User: The target is cofilin from Perkinsus olseni, a member of a family of actin-binding proteins.

Its sequence, which may cover just one domain: MTDTGVDASCLAAYNSFKKNRDKRYIIFRANDDDRVVVASEGGRDQTYTDFMAAIADEREPGYGVVDFKPEGSEEEKTLLLLWVPDSCIMKKRMLLVSLKQTMQRYFEGTHRVITARDLSELVPESVSSQLQRC

The starting design, a 71-residue minibinder: SALSPAELIRRFLDFAEERYERRERRNRRPLDRAEREAFFDRLYREFNREHGDAGSEEFREAYRDFMEYLA

A model of the two together, with the target as the first chain:
């Protein structure tokens, strides 16, 4: 079996998220063994702003899955977001970027990966703009 | 018998990190985008010569995503 670098519990968490729709977001990060695992979750009582606060760690990159309602839209979209801040050490950023295709394959039903290097790229306006460029 | 794409990626990252950090320490200024691209493209070719797995599509995709990120 080929090791993907993404722990199997990540896919299980996403499948539960998609089926049960009981969470606003899930955050995934690399553990000490350079494997991507579930790091935290937020319930549906939380907002996109809560997701921003949870993922935007200046020293730790991560992936986020979040239900987001673009302004002017009647429906939520499930986003897959890659947080890779320039303040984080290069190796950690490279590791997360290298897993992009695997994460996209695991997280069916999301839009294409939205990559953010700082908070200005996470704000709803920036994310909505990127979604419209599809 | 071949290394997995994930293992190749990790090995490339180890190979590249040391060399990139040395390059950054010697520079009086940060590398610009073009300089970074040329530097990592050279490392990628060197790594592939040493490991013989240059044809792995998954590894090439990961490298392309990395180069796009550097842009």
């Amino acid at each position: 079996m080929t090791d993907t670098g993404v722990d199997a519990s990540c896919l299980a968490a996403y499948n539960s998220f998609k089926k049960n729709r009981d969470k606003r977001y899930i955050i995934f990060r690399a553990n000490d063994d350079d494997r991507v695992v579930v790091a935290s979750e937020g319930g549906r009582d939380q907002t996109y702003t809560d997701f921003m606060a949870a993922i935007a760690d200046e020293r730790e990159p991560g992936y986020g899955v979040v239900d987001f309602k673009p302004e002017g839209s009647e429906e939520e979209k499930t986003l897959l977001l890659l947080w890779v801040p320039d303040s984080c050490i290069m190796k950690k950023r490279m590791l997360l970027v290298s897993l992009k295709q695997t994460m996209q394959r695991y997280f069916e039903g999301t839009h294409r990966v939205i990559t953010a290097r700082d908070l200005s790229e996470l704000v709803p306006e920036s994310v909505s703009s990127q979604l419209q460029r599809c | 018998s071949a290394l997995s794409p994930a293992e190749l990626i990790r090995r490339f990252l180890d190979f590249a990190e040391e060399r990139y950090e040395r390059r950054e320490r010697r520079n009086r200024r940060p590398l610009d985008r073009a300089e970074r691209e040329a530097f990592f493209d050279r490392l990628y070719r060197e790594f592939n010569r040493e490991h013989g797995d240059a044809g792995s599509e998954e590894f090439r995709e990961a490298y392309r995503d990395f180069m796009e990120y550097l842009a």

Where does the binder sit?

Model: Mainly against a helical stretch of cofilin, where the nonpolar M90, M94, L95 and V97 lie among K91, R93, S98 and Q101. The binder meets this surface with helices 1 and 3, and also reaches the target's V84, R117 and N-terminus. All structures and effects on binding here are computed predictions, not measurements. Each variant is compared with its parent, the best design so far.

User: What does L13→M in the binder do?

Model: It is predicted to be tolerated, with binding about level, so the parent stays. In helix 1, leucine rests against target M94 and L95, while methionine meets M94 and S98. Elsewhere, binder Y69 and L70 gain some contacts, but hydrogen bonds to target Q101 and R93 disappear, so gains and losses may cancel.

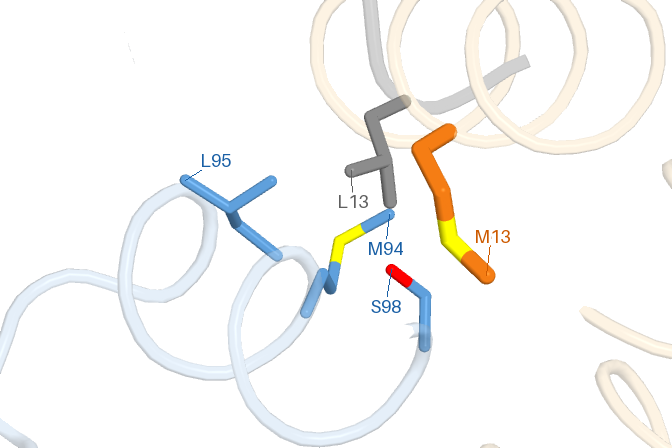
L13→M is shown with the old side chain in gray, the new one in orange, and target M94, L95 and S98 in blue. In every panel, a dashed line is a polar contact in that particular model; the text follows the consensus of the predictions, so the two can differ.

User: What about D65→I + Y69→R?

Model: Computed binding goes down. In the parent's helix 3, D65 hydrogen-bonds to target Q101, and Y69 lies among target V84, R93, V97 and R117. The variant cannot be placed reliably. Arginine may be unwelcome near the target's own arginines, but the effects of the two substitutions cannot be separated.

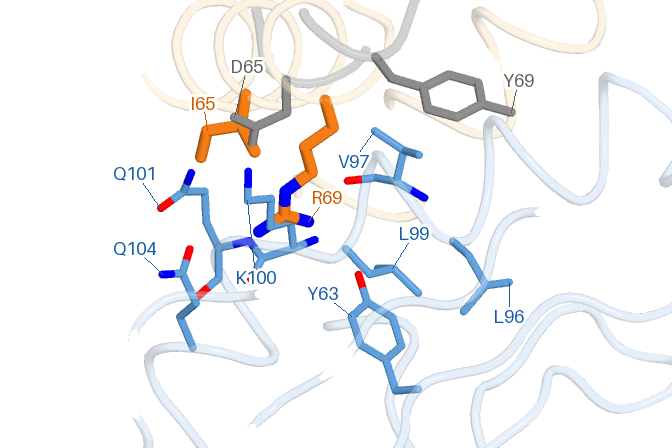
D65→I + Y69→R is laid onto the parent's pose near target V97, K100 and Q101.

User: And E17→Q?

Model: This is predicted to be advantageous, and the variant becomes the parent. In helix 1, glutamate forms a salt bridge with target K91. Glutamine gives that up but stays against K91, hydrogen-bonds to its backbone and adds contact with target M90. An amide can donate a hydrogen bond where a carboxylate cannot, which may explain the gain.

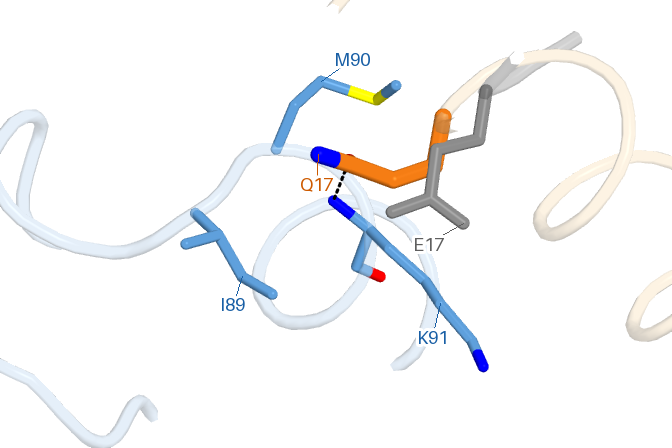
E17→Q appears beside target I89, M90 and K91.

User: How does R10→E + A16→P fare?

Model: Computed binding drops sharply. Binder R10 forms a salt bridge with target D3, and A16 only grazes target M90; the variant's contacts are uncertain. Glutamate could repel D3, and proline could disrupt helix 1 because it lacks a backbone amide hydrogen. Either or both may be responsible.

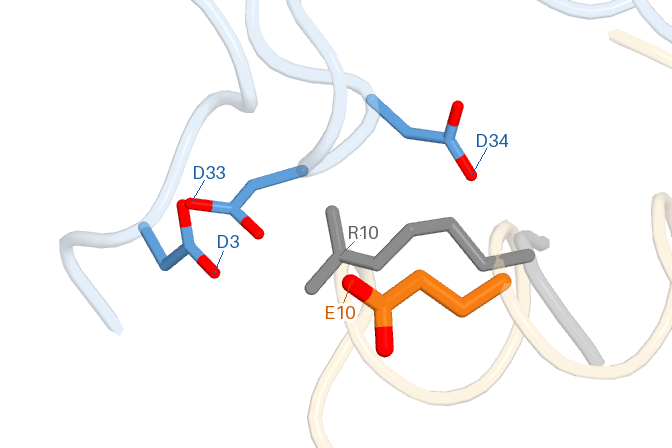
R10→E is overlaid on the parent's pose with target D3, D33 and D34.

User: What happens with L13→P + Y20→S?

Model: The pair is predicted to be damaging. In helix 1, L13 covers target M94 and L95, and Y20 leans on target M90. No dependable arrangement emerges for the variant. Proline may distort the helix, while serine offers far less nonpolar surface than tyrosine.

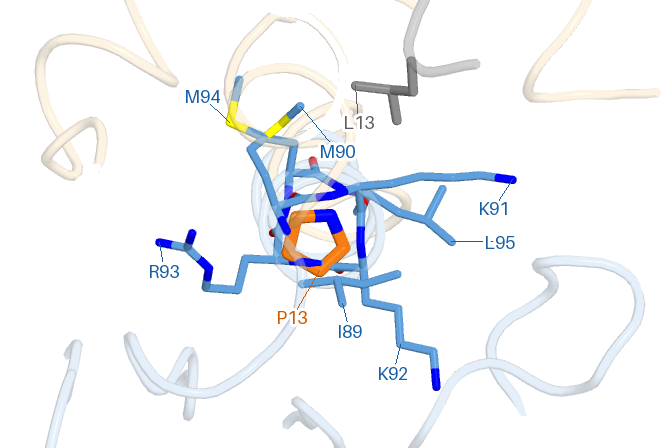
L13→P is superimposed on the parent's pose near target K91, M94 and L95.

User: And Y20→S alone?

Model: Computed binding falls, so this substitution is unfavorable even without the proline. Where serine would sit is unclear, but it is probably too short to replace the ring against target M90. Aromatic rings often pair well with methionine side chains.

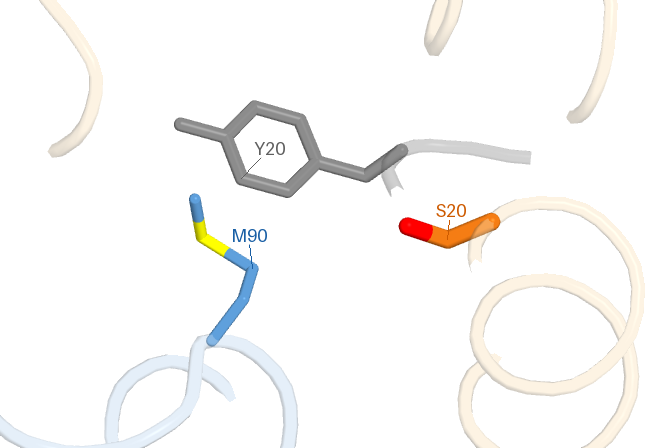
Y20→S is shown with target M90.

User: What does Y69→F + L70→Q do?

Model: It is predicted to be severely damaging. Binder Y69 touches target V84, R93, M94, V97 and R117 and hydrogen-bonds to R93, while its helix 3 neighbor L70 just brushes M94 and R117. The variant has no trustworthy placement. It both removes a hydroxyl and puts a polar amide near nonpolar surface, and either could matter.

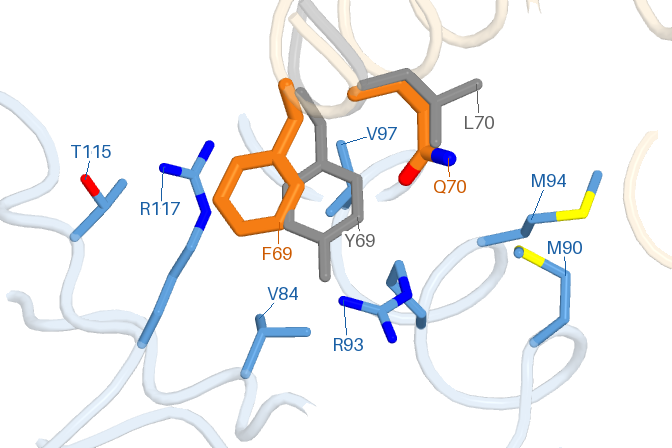
Y69→F + L70→Q appears among target V84, R93, M94, V97 and R117.

User: What about Y69→F by itself?

Model: Computed binding goes down, though less steeply, which suggests that L70→Q adds harm in the pair. Phenylalanine keeps the ring but lacks the hydroxyl. Its contacts are unresolved, but losing the hydrogen bond to target R93 is a plausible cause.

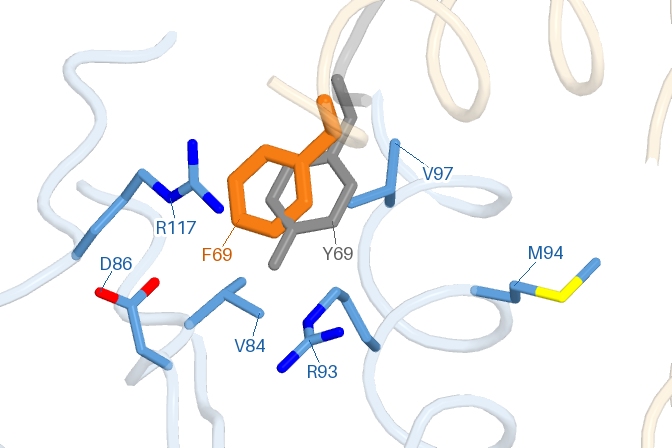
Y69→F is drawn with target V84, R93, M94, V97 and R117.

User: How about L13→E?

Model: A large loss of computed binding follows, with no reliable bound position. The substitution puts a carboxylate where leucine meets target M94 and L95. Burying a charge there is probably costly, which fits the tolerance for nonpolar methionine.

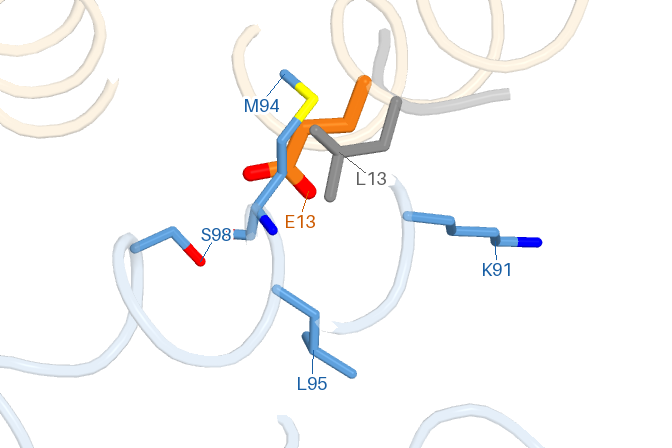
L13→E is shown beside target K91, M94, L95 and S98.

User: What comes of S4→W?

Model: It is predicted to be damaging. S4 lies in a loop ahead of the binder's helix 1 and has only glancing contact with target D3. The variant's placement is uncertain, and so faint a contact does not explain the loss.

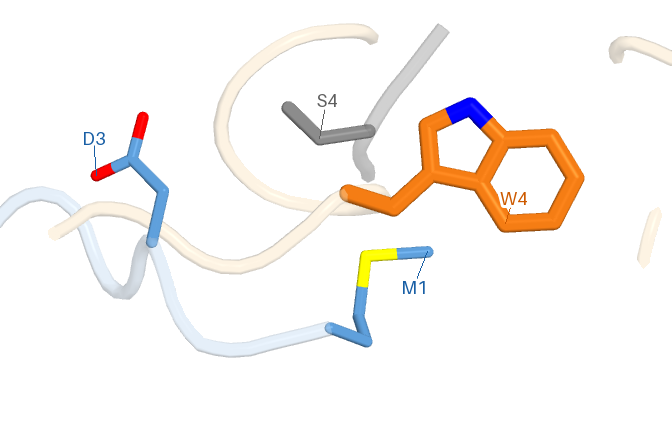
S4→W is laid onto the parent's pose beside target M1 and D3.

User: And Q17→K?

Model: Binding is computed to go down. Glutamine lies against target M90 and K91 and bonds to the K91 backbone, whereas lysine's contacts cannot be established. Repulsion from K91 is a reasonable inference. Of the acidic, neutral and basic side chains seen here, the predictions prefer the neutral amide.

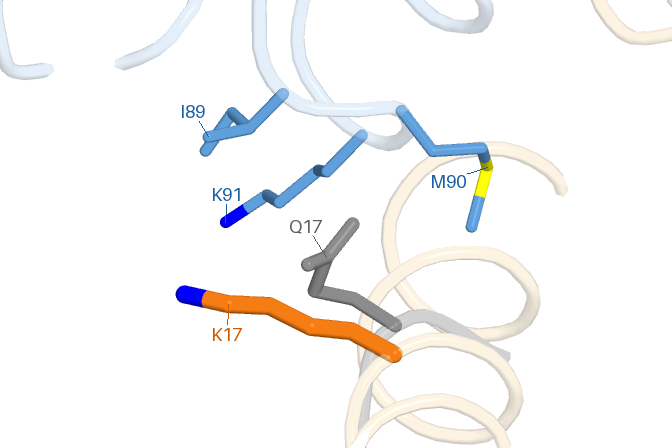
Q17→K is overlaid on the parent's pose near target I89, M90 and K91.

User: What does Y69→N do?

Model: The substitution is predicted to be damaging and leaves the complex poorly defined. Asparagine can form hydrogen bonds, but it probably lacks the reach and broad face that let tyrosine bond to target R93 while touching V84, M94 and V97.

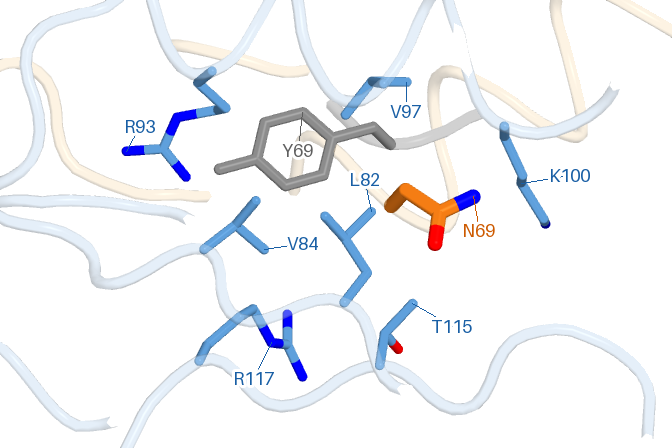
Y69→N appears with target V84, R93, V97 and R117.

User: How does F66→H + Y69→E compare?

Model: Computed binding goes down steeply. In helix 3, F66 sits against target M94 and S98, next to the patch that Y69 covers. The new contacts are unknown, but making both positions more polar may leave that surface poorly matched. Neither substitution can be blamed alone.

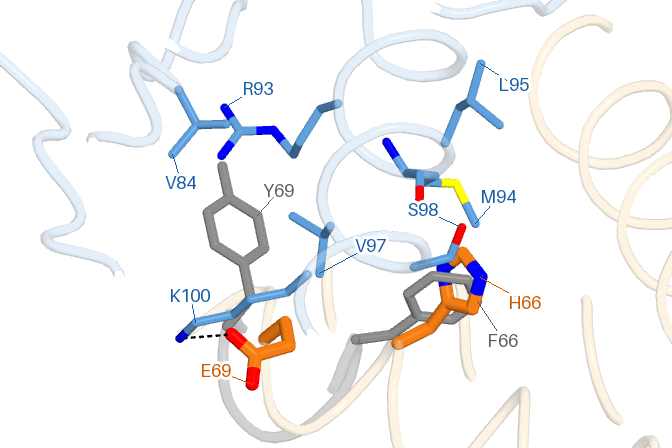
F66→H + Y69→E is shown among target V84, R93, M94, V97 and S98.

User: And F66→L?

Model: Leucine is predicted to be tolerated, with binding essentially unchanged, and the parent keeps F66. It preserves the contacts with target M94 and S98 and also reaches V97. Nonpolar bulk seems to be enough here, without an aromatic ring.

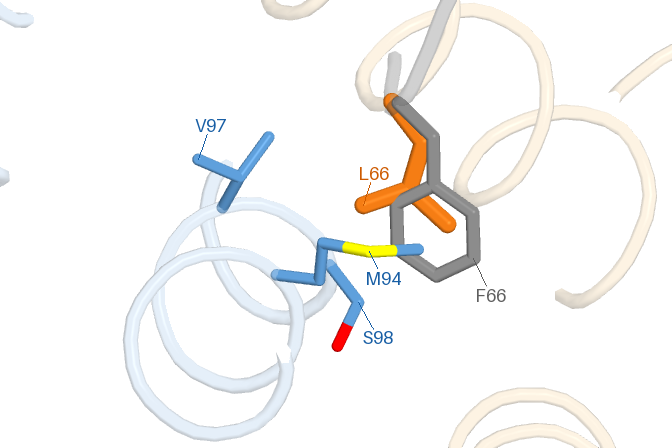
F66→L is drawn against target M94, V97 and S98.

User: What about L70→Y?

Model: Computed binding declines. Leucine only skims target M94 and R117 in the parent, and tyrosine cannot be positioned with confidence. The larger ring might crowd the end of helix 3, but the contacts do not settle the cause.

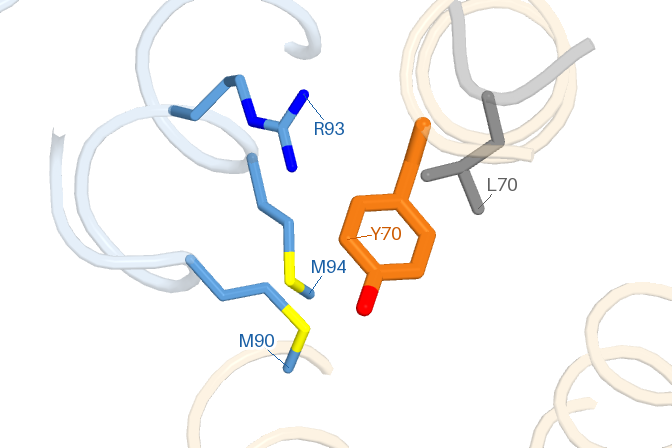
L70→Y appears near target M90, R93 and M94.

User: What happens with P5→N + Y69→F?

Model: Together they are predicted to be damaging, and the bound arrangement is uncertain. P5, at the start of helix 1, has no consistent target contact. Y69→F already lowers computed binding alone, perhaps through the lost bond to target R93, and asparagine at position 5 does not rescue it.

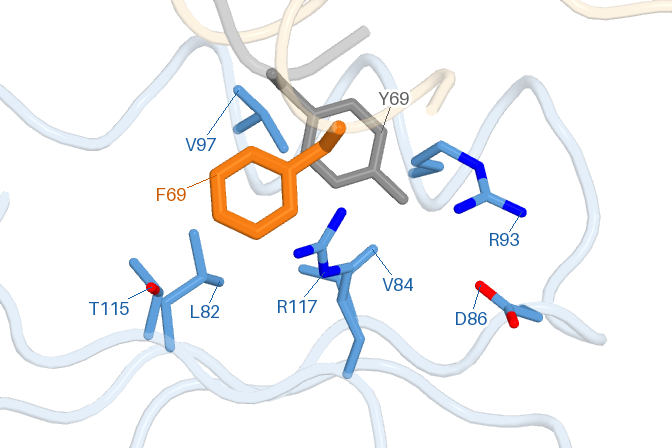
Y69→F is shown with target V84, R93, V97, T115 and R117.

User: And P5→I?

Model: Computed binding goes down. Contacts offer no explanation, since proline makes no lasting ones and isoleucine's are unresolved. Proline often suits the first turn of a helix, so the effect may lie in the binder's own structure.

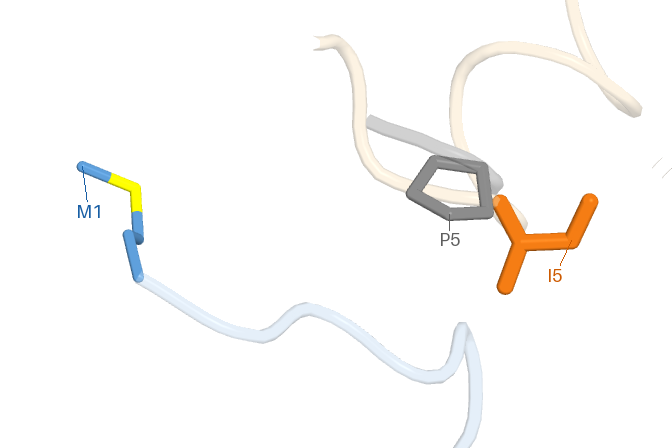
P5→I is drawn with target M1.

User: What does L13→I + E61→R do?

Model: Computed binding goes up greatly, and this variant becomes the parent. Isoleucine keeps leucine's contact with target M94 and trades L95 for K91. In helix 3, E61 has no steady partner, whereas arginine lies against target Q101.

The binder also shifts, bringing its F12 and A16 onto target M94. It loses the salt bridge from R10 to target D3, along with the contacts of A62 with target S98 and Y69 with target V84. Binder R36 also comes near the like-charged target R117. Fuller enclosure of M94 may outweigh these costs, but neither substitution can take the credit alone.

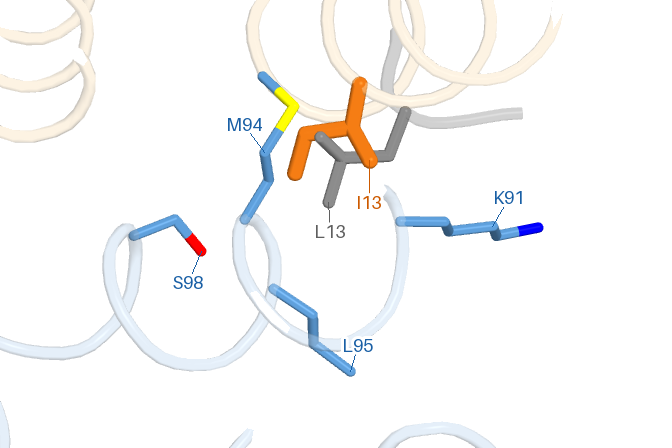
L13→I appears with target K91, M94, L95 and S98.

User: Which design is best overall?

Model: The one carrying L13→I + E17→Q + E61→R, whose predicted binding is far better than the starting design's.

Its sequence: SALSPAELIRRFIDFAQERYERRERRNRRPLDRAEREAFFDRLYREFNREHGDAGSEEFRRAYRDFMEYLA

The interface is modelled with confidence. Binder F12, I13, A16, F40, F66 and L70 surround target M94, while Y20 and F40 cover target M90. Binder Y69 now lies against target V97, K100 and T115, and L70 occupies the patch by target V84 and R93. The backbone at the binder's C-terminus hydrogen-bonds to target R117.

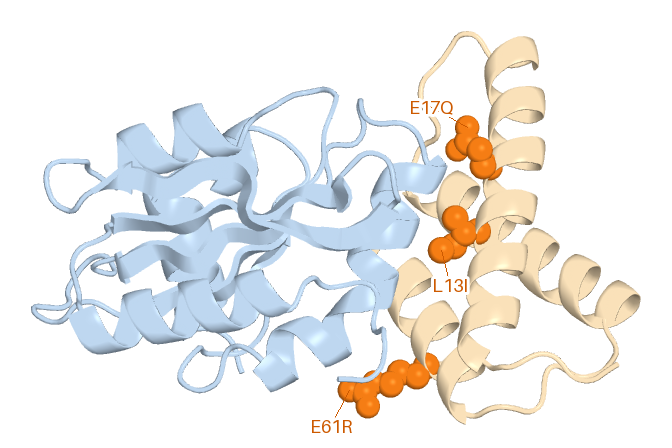
The whole final complex shows the target in pale blue, the binder in pale orange, and the side chains from L13→I + E17→Q + E61→R as orange spheres.

User: So what does this target want from a binder?

Model: The predictions favor nonpolar cover over target M90, M94 and V97. On the binder, that means a hydrophobic side chain at 13, phenylalanine or leucine at 66, and a large residue such as tyrosine at 20. Tyrosine at 69 and leucine at 70 fare better than the alternatives tried, although those comparisons precede the shift in pose.

Around that center, they favor neutral glutamine at 17, bonding to the backbone of target M90 and K91, and arginine at 61 in combination with isoleucine at 13. The best design also pairs binder D14 and D65 with target K91 and K100, though these salt bridges are not tested in isolation.

They disfavor glutamate at 13, lysine at 17, serine at 20, and removing the hydroxyl or ring at 69. Proline within helix 1 looks risky, though it appears only alongside other substitutions. Even positions with little target contact need care, since tryptophan at 4 and isoleucine at 5 both lower computed binding.